Nanobody substitutions against a phage gp6-like head-tail connector protein

The target is the phage gp6-like head-tail connector protein from Bacillota: MIPMPELRTKLRKLLDEQIPAGGSDADTRFLDADIDELLNEATNIYEAAATGWTLKAAMLQRELGQVESYSVGQERYDMRKLQDMVNYALKMAETYSRMAASSMGSVILRIQPPEVL

The starting nanobody, numbered sequentially rather than by an antibody scheme, is: QVQLVESGGALVQPGGSLRLSCAASGFTLKGDGPRWYRQAPGKEREWVAGMGIILGIPSYEDSVKGRFTISRDDARNTVYLQMNSLKPEDTAVYYCNVKRVGDYWGQGTQVTVSS

A model of the two together, with the target as the first chain:
Amino acid sequence: MIPMPELRTKLRKLLDEQIPAGGSDADTRFLDADIDELLNEATNIYEAAATGWTLKAAMLQRELGQVESYSVGQERYDMRKLQDMVNYALKMAETYSRMAASSMGSVILRIQPPEVL
Amino acid sequence: QVQLVESGGALVQPGGSLRLSCAASGFTLKGDGPRWYRQAPGKEREWVAGMGIILGIPSYEDSVKGRFTISRDDARNTVYLQMNSLKPEDTAVYYCNVKRVGDYWGQGTQVTVSS
């Protein structure tokens, strides 16, 4: 997809990476360059969202592995909460993967006679 | 333990060059999007440069585009900021940042551009 301001805003909403009021993309996990990379590699917005949530799951899994590998004697981060965040990110990735497949199937059914592949 | 340590800040004349380094320990930078910020005295911290998470594509704030280059050495677990054609307005403390579950920041390194 060609990255455009409207698509960036929509994808950020699907990824829960909205730019805060008075802020910039630098206040989020995904710079606009990251959002554009997701859009460029995707055929529809839901495919981009699925990839984005897969990346978030990978980031959380690395964080979880680091917490497990060294003693955190104080507070910081409950390992159960971190695992729940991983599970949520994976669920979101799967959900958007299904929506991407349905959207592509829906588009194919509604567009002109067969495309040459 | 997760740590980011900046180095390479110095006093340099206008038009000069510096290379900043940010060494990461306790985690692997590959797979993260490292960023550089700067804060001049009495000003808010501002984003300078970052690397994309997916392909490592660099991006820059408009005032440094064409002069600064962000890069990463995965073997050394280090991110760099090459600063060329330095101007007095580039004077600031430069910070390395990685956004994971929380924000991880280095201690900063001072860059001063002055005659």
């Amino acid at each position: 997809m060609i990255p455009m301001p409207e698509l960036r805003t929509k994808l950020r909403k699907l990824l829960d990476e909205q730019i805060p009021a008075g802020g910039s993309d630098a206040d989020t996990r995904f710079l606009d360059a990251d959002i554009d990379e997701l859009l460029n590699e995707a055929t529809n917005i839901y495919e981009a969202a699925a990839t984005g949530w897969t990346l978030k799951a990978a980031m959380l899994q690395r964080e979880l592995g680091q917490v497990e590998s060294y003693s955190v004697g104080q507070e910081r981060y409950d390992m159960r909460k971190l695992q729940d965040m991983v599970n949520y990110a994976l669920k979101m990735a799967e959900t958007y993967s299904r929506m991407a497949a349905s959207s592509m199937g829906s588009v194919i059914l509604r567009i002109q006679p067969p495309e040459v592949l | 333990q997760v740590q980011l340590v900046e180095s390479g800040g110095a006093l340099v004349q206008p038009g000069g060059s510096l290379r900043l380094s940010c060494a990461a320990s306790g985690f692997t930078l590959k797979g993260d999007g490292p960023r550089w910020y700067r804060q001049a005295p009495g000003k808010e911290r501002e984003w300078v440069a970052g690397m994309g998470i997916i392909l490592g594509i660099p991006s820059y704030e408009d005032s440094v585009k064409g002069r600064f280059t962000i890069s990463r050495d995965d073997a050394r677990n280090t991110v760099y900021l090459q600063m060329n054609s330095l101007k007095p307005e580039d004077t600031a403390v430069y910070y390395c940042n990685v956004k994971r579950v929380g924000d991880y920041w280095g201690q900063g390194t001072q860059v001063t551009v002055s005659s």

All structures here, and all gains, losses and ties, are computed estimates rather than measurements.

Trial 1 makes the substitutions R35->N and K99->H in the starting design, the first parent. Binder R35 in CDR1 hydrogen-bonds to the backbone of target loop residues A26, T28 and R29 and rests against L31. Binder K99 in CDR3 lies along target D27, T28 and R29. In summary, the pair is a large predicted setback. No reliable binding pose emerges. Asparagine is probably too short to span the loop as arginine does, though the histidine may also contribute.

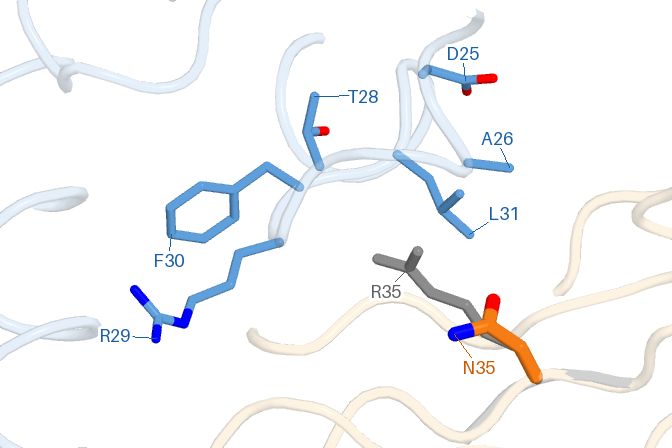
R35->N on the parent's pose, with the old side chain gray, the new one orange and target residues, including A26, T28 and R29, blue. Each close-up shows one of several predicted models, with close polar atoms joined by dashes; the text goes by what most predictions agree on, which may be fewer bonds.

Trial 2 combines G52->R in CDR2 with R100->S in CDR3. Binder G52 only grazes target D34. Binder R100 forms a salt bridge with target E63, hydrogen-bonds to Q66 and, through its backbone, to R29, and sits near the like-charged R62. The binding outlook is likely very negative. The variant cannot be placed with confidence. Serine gives up the charge pairing, and arginine may not fit where glycine sat.

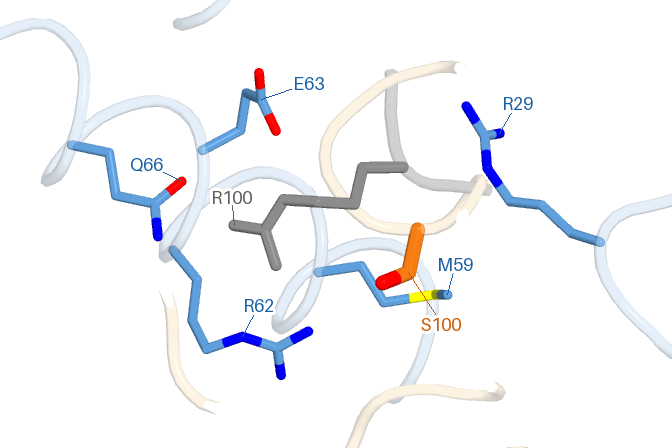
R100->S overlaid on the parent's pose, near target R29, R62, E63 and Q66.

Trial 3 pairs R35->Y with Y104->L, replacing the loop-binding arginine and a CDR3 tyrosine that hydrogen-bonds to target E63. Of parent and variant, the better predicted binder is the parent, by far. The model finds no dependable arrangement. A rigid tyrosine ring probably cannot imitate arginine's spread of hydrogen-bond donors, and the leucine side chain offers E63 no polar partner.

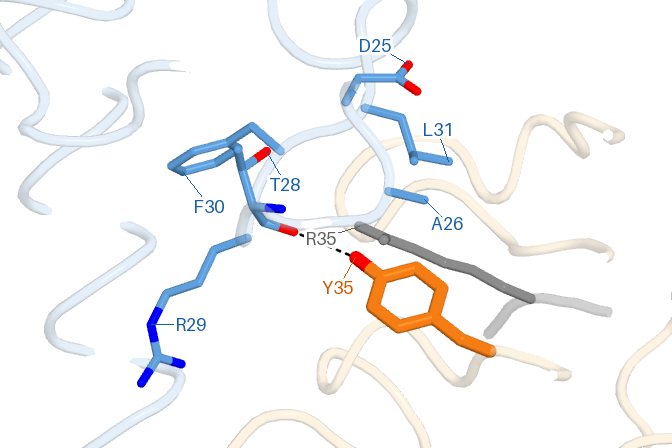
R35->Y beside target A26, T28, R29 and L31.

Trial 4 makes R35->S and R100->K, changing the arginines that face the target loop and target E63. With these, the binder is predicted to hold the target much less tightly. Its position is too uncertain to assign contacts. Lysine keeps the positive charge, but serine loses both charge and reach, which casts suspicion on position 35 without clearing position 100.

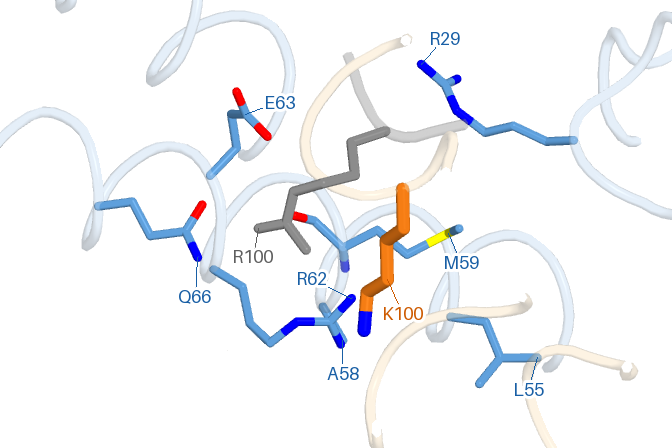
R100->K on the parent's pose, among target M59, R62, E63 and Q66.

Trial 5 introduces R35->M and K99->Y, at two positions that both contact target T28 and R29. The modelled complex seems far more loosely bound, with no well-defined pose. Methionine is long and flexible but cannot donate hydrogen bonds to backbone carbonyls, so length alone may not be enough. The tyrosine could also crowd the loop.

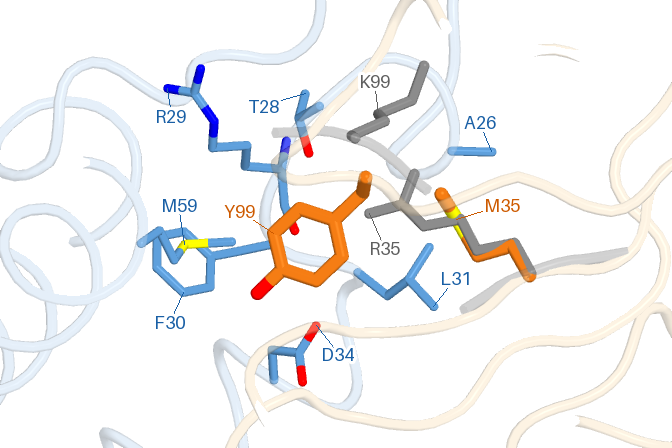
R35->M and K99->Y laid onto the parent's pose, with target A26, T28, R29 and L31.

Trial 6 tests R35->P with I57->L. The arginine holds the target loop, while binder I57 in CDR2 leans on target E37. The pair amounts to a major predicted setback. No trustworthy pose results. Proline removes the side-chain hydrogen bonds and may distort the nanobody's strand, a likelier cause than the mild change to leucine.

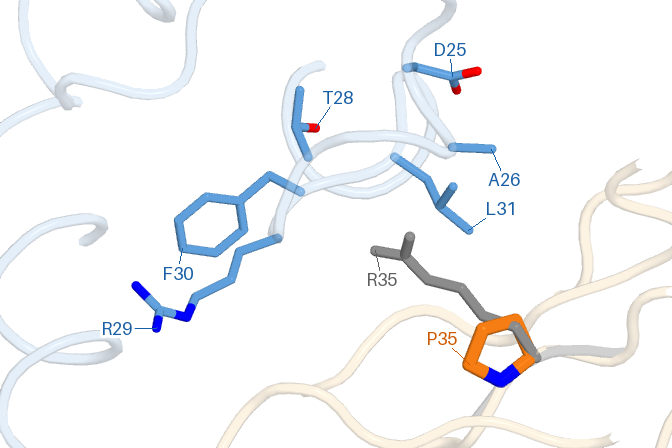
R35->P on the parent's pose, facing target A26, T28, R29 and L31.

Trial 7 makes F27->V in CDR1 and G52->I in CDR2, where the old residues just brush target Q66 and D34, respectively. The predicted outlook for binding is strongly negative. The binder has no settled placement, and such faint original contacts do not explain the loss. F27 may support the shape of CDR1, or position 52 may lack room for a large side chain, which would also fit trial 2.

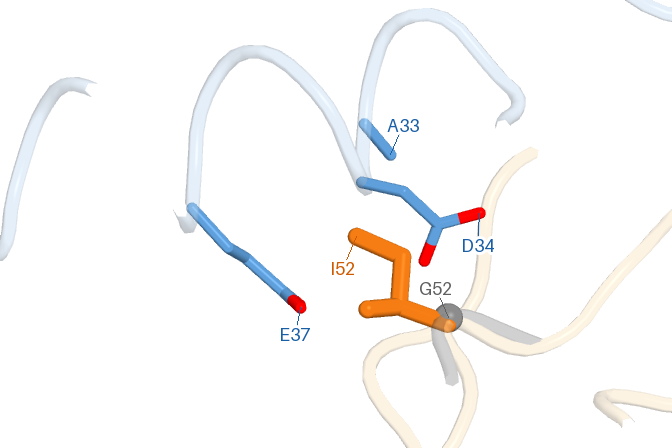
G52->I overlaid on the parent's pose, next to target A33, D34 and E37.

Trial 8 combines R35->F and K99->I, exchanging the positive side chains that meet target A26 through R29 for hydrophobic ones. Of the two designs, the parent is expected to bind much better. The variant's contacts cannot be read reliably. A loop that presents backbone carbonyls and the acidic D27 plausibly prefers polar, positive partners.

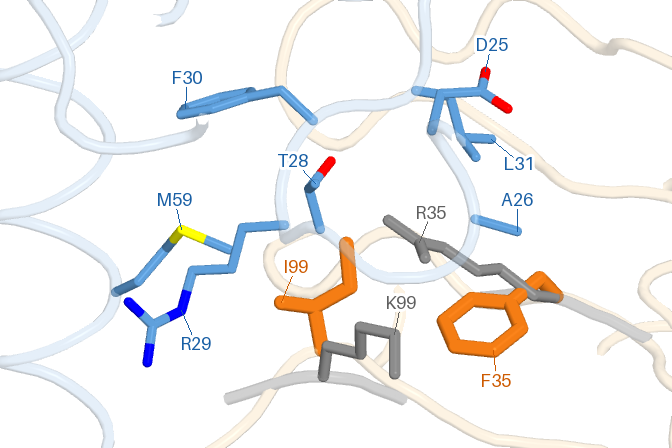
R35->F and K99->I on the parent's pose, with target A26, T28, R29 and F30.

Trial 9 pairs R35->D, at the target loop, with I53->R in CDR2. Binder I53 nestles against target F30, D34 and M59, and its backbone hydrogen-bonds to D34. In the prediction, the binder appears to bind far less tightly. No convincing complex forms. Aspartate may repel the loop's carbonyl oxygens, while the new arginine would bring a charge to a partly hydrophobic patch.

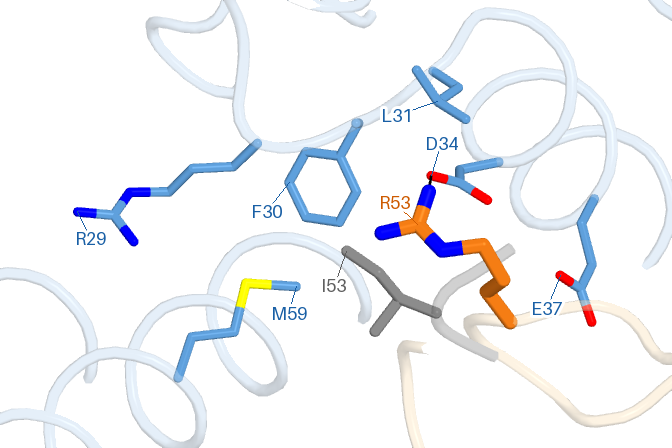
I53->R among target F30, D34 and M59.

Trial 10 makes G56->S and V101->K. Binder G56 in CDR2 has no lasting target contact, and V101 in CDR3 sits against target E63 and Y77. The computed complex seems more loosely bound, though the drop is smaller than in the earlier trials. The pose is uncertain. Lysine could in principle pair with E63, but may be too long for this site, and the serine's effect cannot be separated.

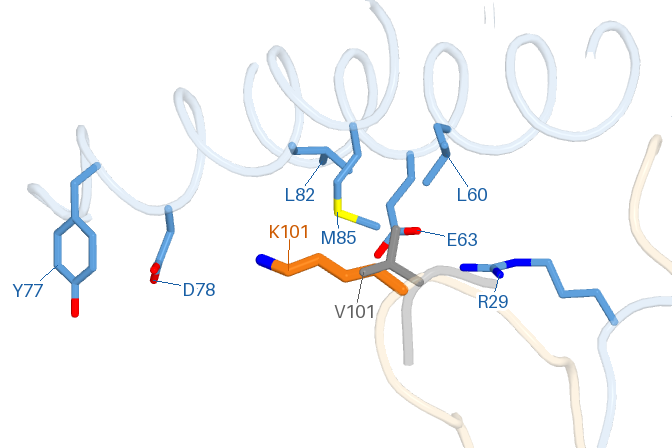
V101->K near target E63, Y77, L82 and M85.

Trial 11 tries G56->L and V101->I, again replacing the free glycine and the valine beside target E63 and Y77. In summary, the change is predicted to be neutral. Binder L56 stays clear of the target, while I101 meets target L60, L82 and M85 and makes a backbone hydrogen bond to E63. Binder Y37 and I54 gain hydrogen bonds to target D27 and D34, respectively, but binder Y104 loses its bond to E63, and W47 and I53 lose some packing. The gains and losses may cancel.

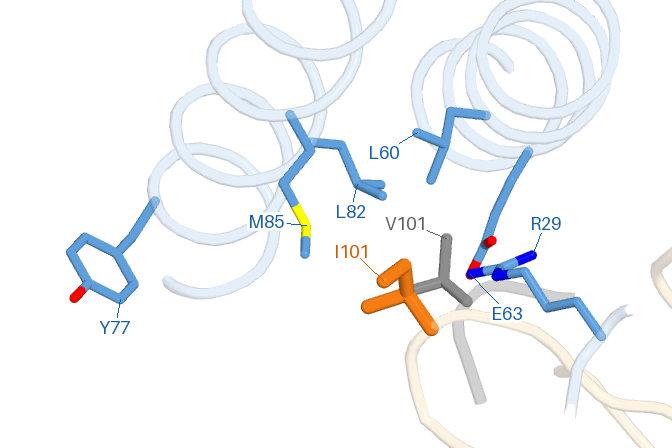
V101->I with target L60, E63, L82 and M85.

Trial 12 combines R35->W, at the target loop, with I54->N in CDR2. Binder I54 fits against the target's helical residues E37, L38 and L55. The binding outlook is likely much worse. The prediction gives no firm pose. Tryptophan may be too bulky for the loop, and asparagine is probably a poor match for the target's leucines.

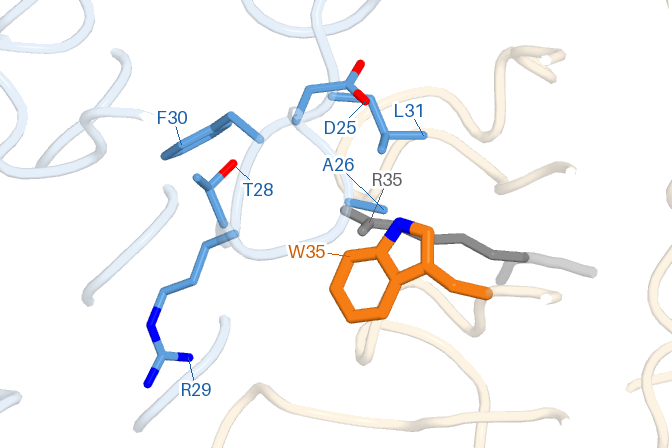
R35->W facing target A26, T28, R29 and L31.

Trial 13 makes G31->D and R35->Y in CDR1. The glycine's backbone hydrogen-bonds to target R62, and the arginine binds the target loop. Between parent and variant, the prediction strongly favors the parent. The variant's placement is unresolved. Any attraction between aspartate and R62 apparently fails to offset losing the arginine, and replacing glycine could itself strain CDR1.

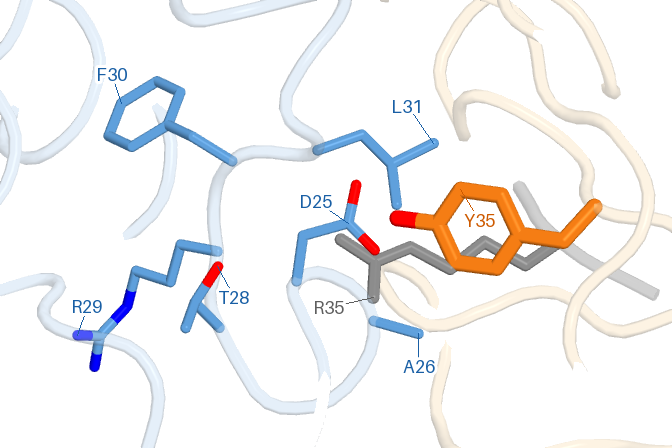
R35->Y alongside target A26, T28, R29 and F30.

Trial 14 introduces L55->K and S59->V in CDR2. Binder L55 rests on target E37, and S59 lightly touches target L31 and A33. With these, the binder is predicted to bind much more tightly, and the variant becomes the parent. K55 keeps the contact with E37 and adds a salt bridge, while V59 remains marginal. Binder I54 gains a backbone hydrogen bond to target D34 and takes over packing there from I53, while binder W47 and K99 lose contact with target L31 and T28, respectively. The salt bridge is a plausible contributor, but neither substitution is tested alone.

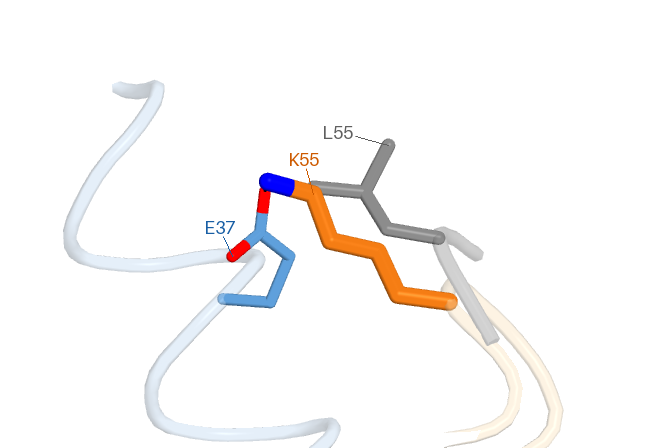
L55->K beside target E37.

Trial 15 makes K30->Y and K55->E. Binder K30 in CDR1 skims target R62, and K55 pairs with target E37. The modelled complex seems about as tightly bound, and the parent stays. Y30 remains peripheral, and E55 still lies against E37 despite their like charges. Unless the tyrosine compensates, this suggests that the salt bridge is dispensable. The gain in trial 14 may owe more to a long polar residue at 55, or to V59.

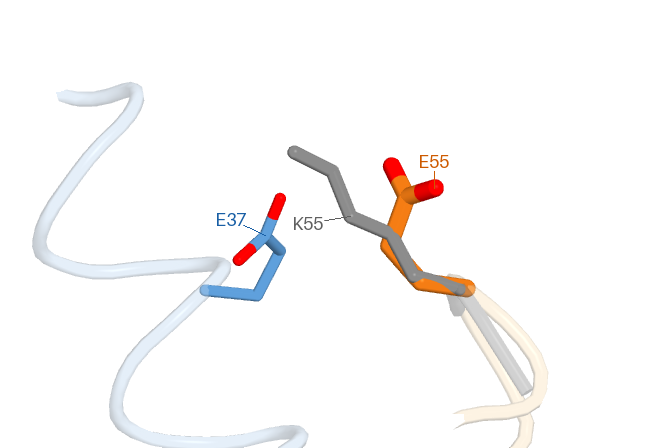
K55->E next to target E37.

Trial 16 pairs K55->Y with K99->L. In this parent, K55 contacts target E37 and K99 lies along target D27 and R29. The result is a large predicted setback. Y55 stays against E37 and hydrogen-bonds to target E41, L99 covers target D27, T28 and R29, and binder I54 loses contact with E37. These contacts do not explain so large a drop. Removing positive charge near acidic target residues may be responsible, and trial 15 points more toward position 99.

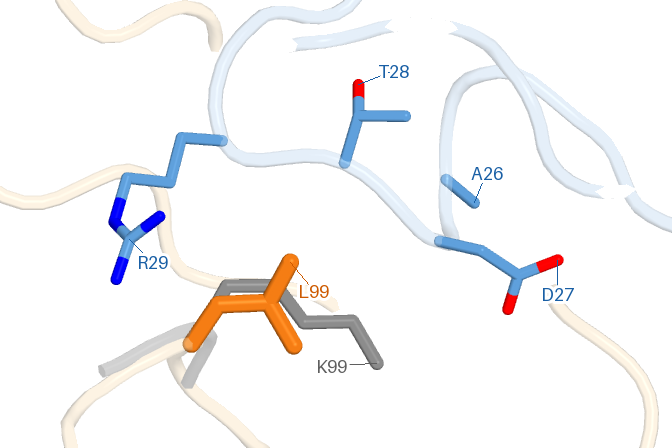
K99->L along target A26, D27, T28 and R29.

Trial 17 tests I54->L and R100->L. Binder I54 touches target D34, E37, L38 and L55, with a backbone hydrogen bond to D34. Binder R100 now rests on target E63 and hydrogen-bonds to Q66. The computed binding outlook is sharply negative. The pose shifts: L54 loses D34, and L100 meets target M59 instead of E63 and Q66. Binder D32 loses its salt bridge to target R62, and binder K55 switches its own from target E37 to E41. Either the altered branching at 54 or the lost polar group at 100 could drive the shift.

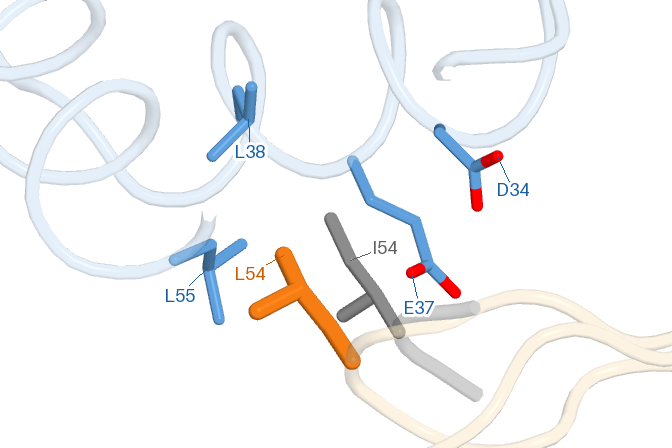
I54->L among target D34, E37, L38 and L55.

Trial 18 makes I57->T and V101->T. In this parent, I57 has no consistent target contact, while V101 touches target L82 and M85 and bonds through its backbone to E63. Of the two designs, the better predicted binder is the variant, which becomes the parent. T57 settles against target A33. T101 keeps valine's contacts and adds hydrogen bonds to target R29 and E63. Threonine has nearly valine's shape but carries a hydroxyl, which probably suits this mixed polar and hydrophobic site, although T57 may share the credit.

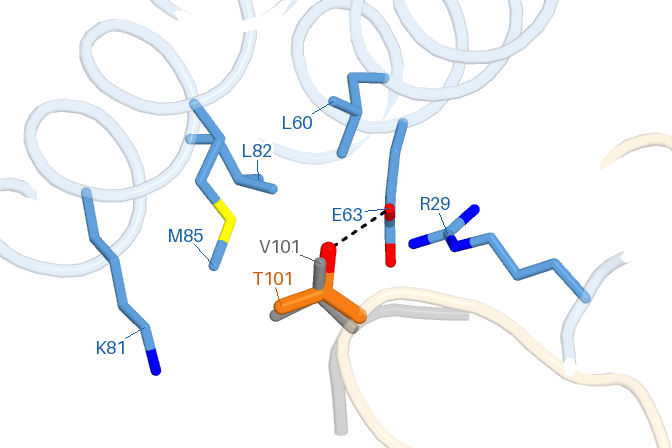
V101->T with target R29, E63, L82 and M85.

Trial 19 combines K55->R and R100->N, changing the lysine paired with target E37 and the arginine that reaches target E63 and Q66. With these, the binder is expected to bind far less tightly. R55 forms salt bridges with target E37 and E41, and N100 turns to target R29 and M59. Binder K99 gains a backbone hydrogen bond to R29, but T101 loses its backbone bond to E63 and its hold on target L82 and M85. The shorter residue at 100 may draw CDR3 out of place, outweighing the new bonds.

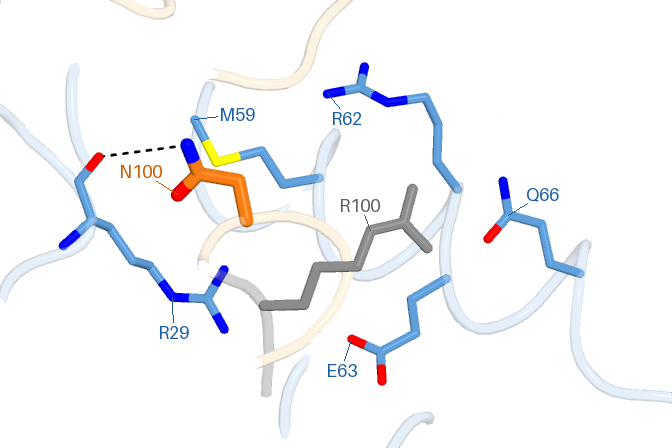
R100->N near target R29, M59, E63 and Q66.

The best design overall comes from trial 18. It carries L55->K, I57->T, S59->V and V101->T and is predicted to bind far better than the start. Its sequence is: QVQLVESGGALVQPGGSLRLSCAASGFTLKGDGPRWYRQAPGKEREWVAGMGIIKGTPVYEDSVKGRFTISRDDARNTVYLQMNSLKPEDTAVYYCNVKRTGDYWGQGTQVTVSS

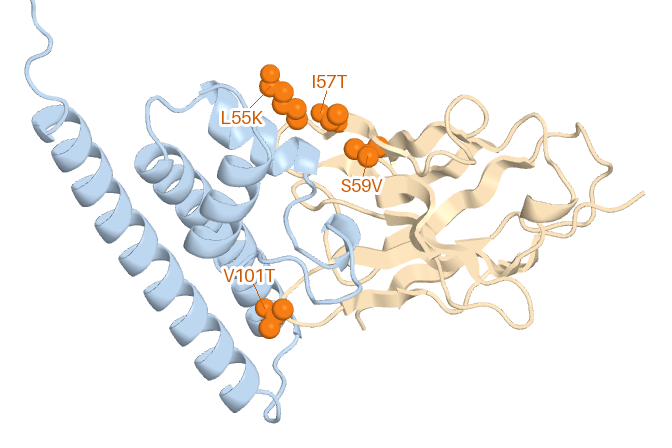
The final complex, with the target pale blue, the binder pale orange and side chains that differ from the start as orange spheres.

The predictions favor a binder that grips the target's A26 to R29 loop with R35, supported by Y37, W47 and K99. They also favor R100 reaching target E63 and Q66, with binder G31 and D32 engaging target R62. Every variant that replaces R35, K99 or R100 fares far worse in the predictions, although each carries a second substitution. In CDR2, the favored designs keep the hydrophobic I53 against target F30 and M59, and I54 against target L38 and L55, with both backbones bonded to target D34.

The predicted gains come in pairs: lysine at binder position 55 with valine at 59, and threonines at 57 and 101. Position 55 seems to accept a long polar side chain of either charge, while 101 appears to suit a small branched one that can both pack and hydrogen-bond. The predictions argue against large residues at 52, charged or polar residues at 53 and 54, neutral replacements at 99, lysine at 101, and giving up the arginine at either 35 or 100.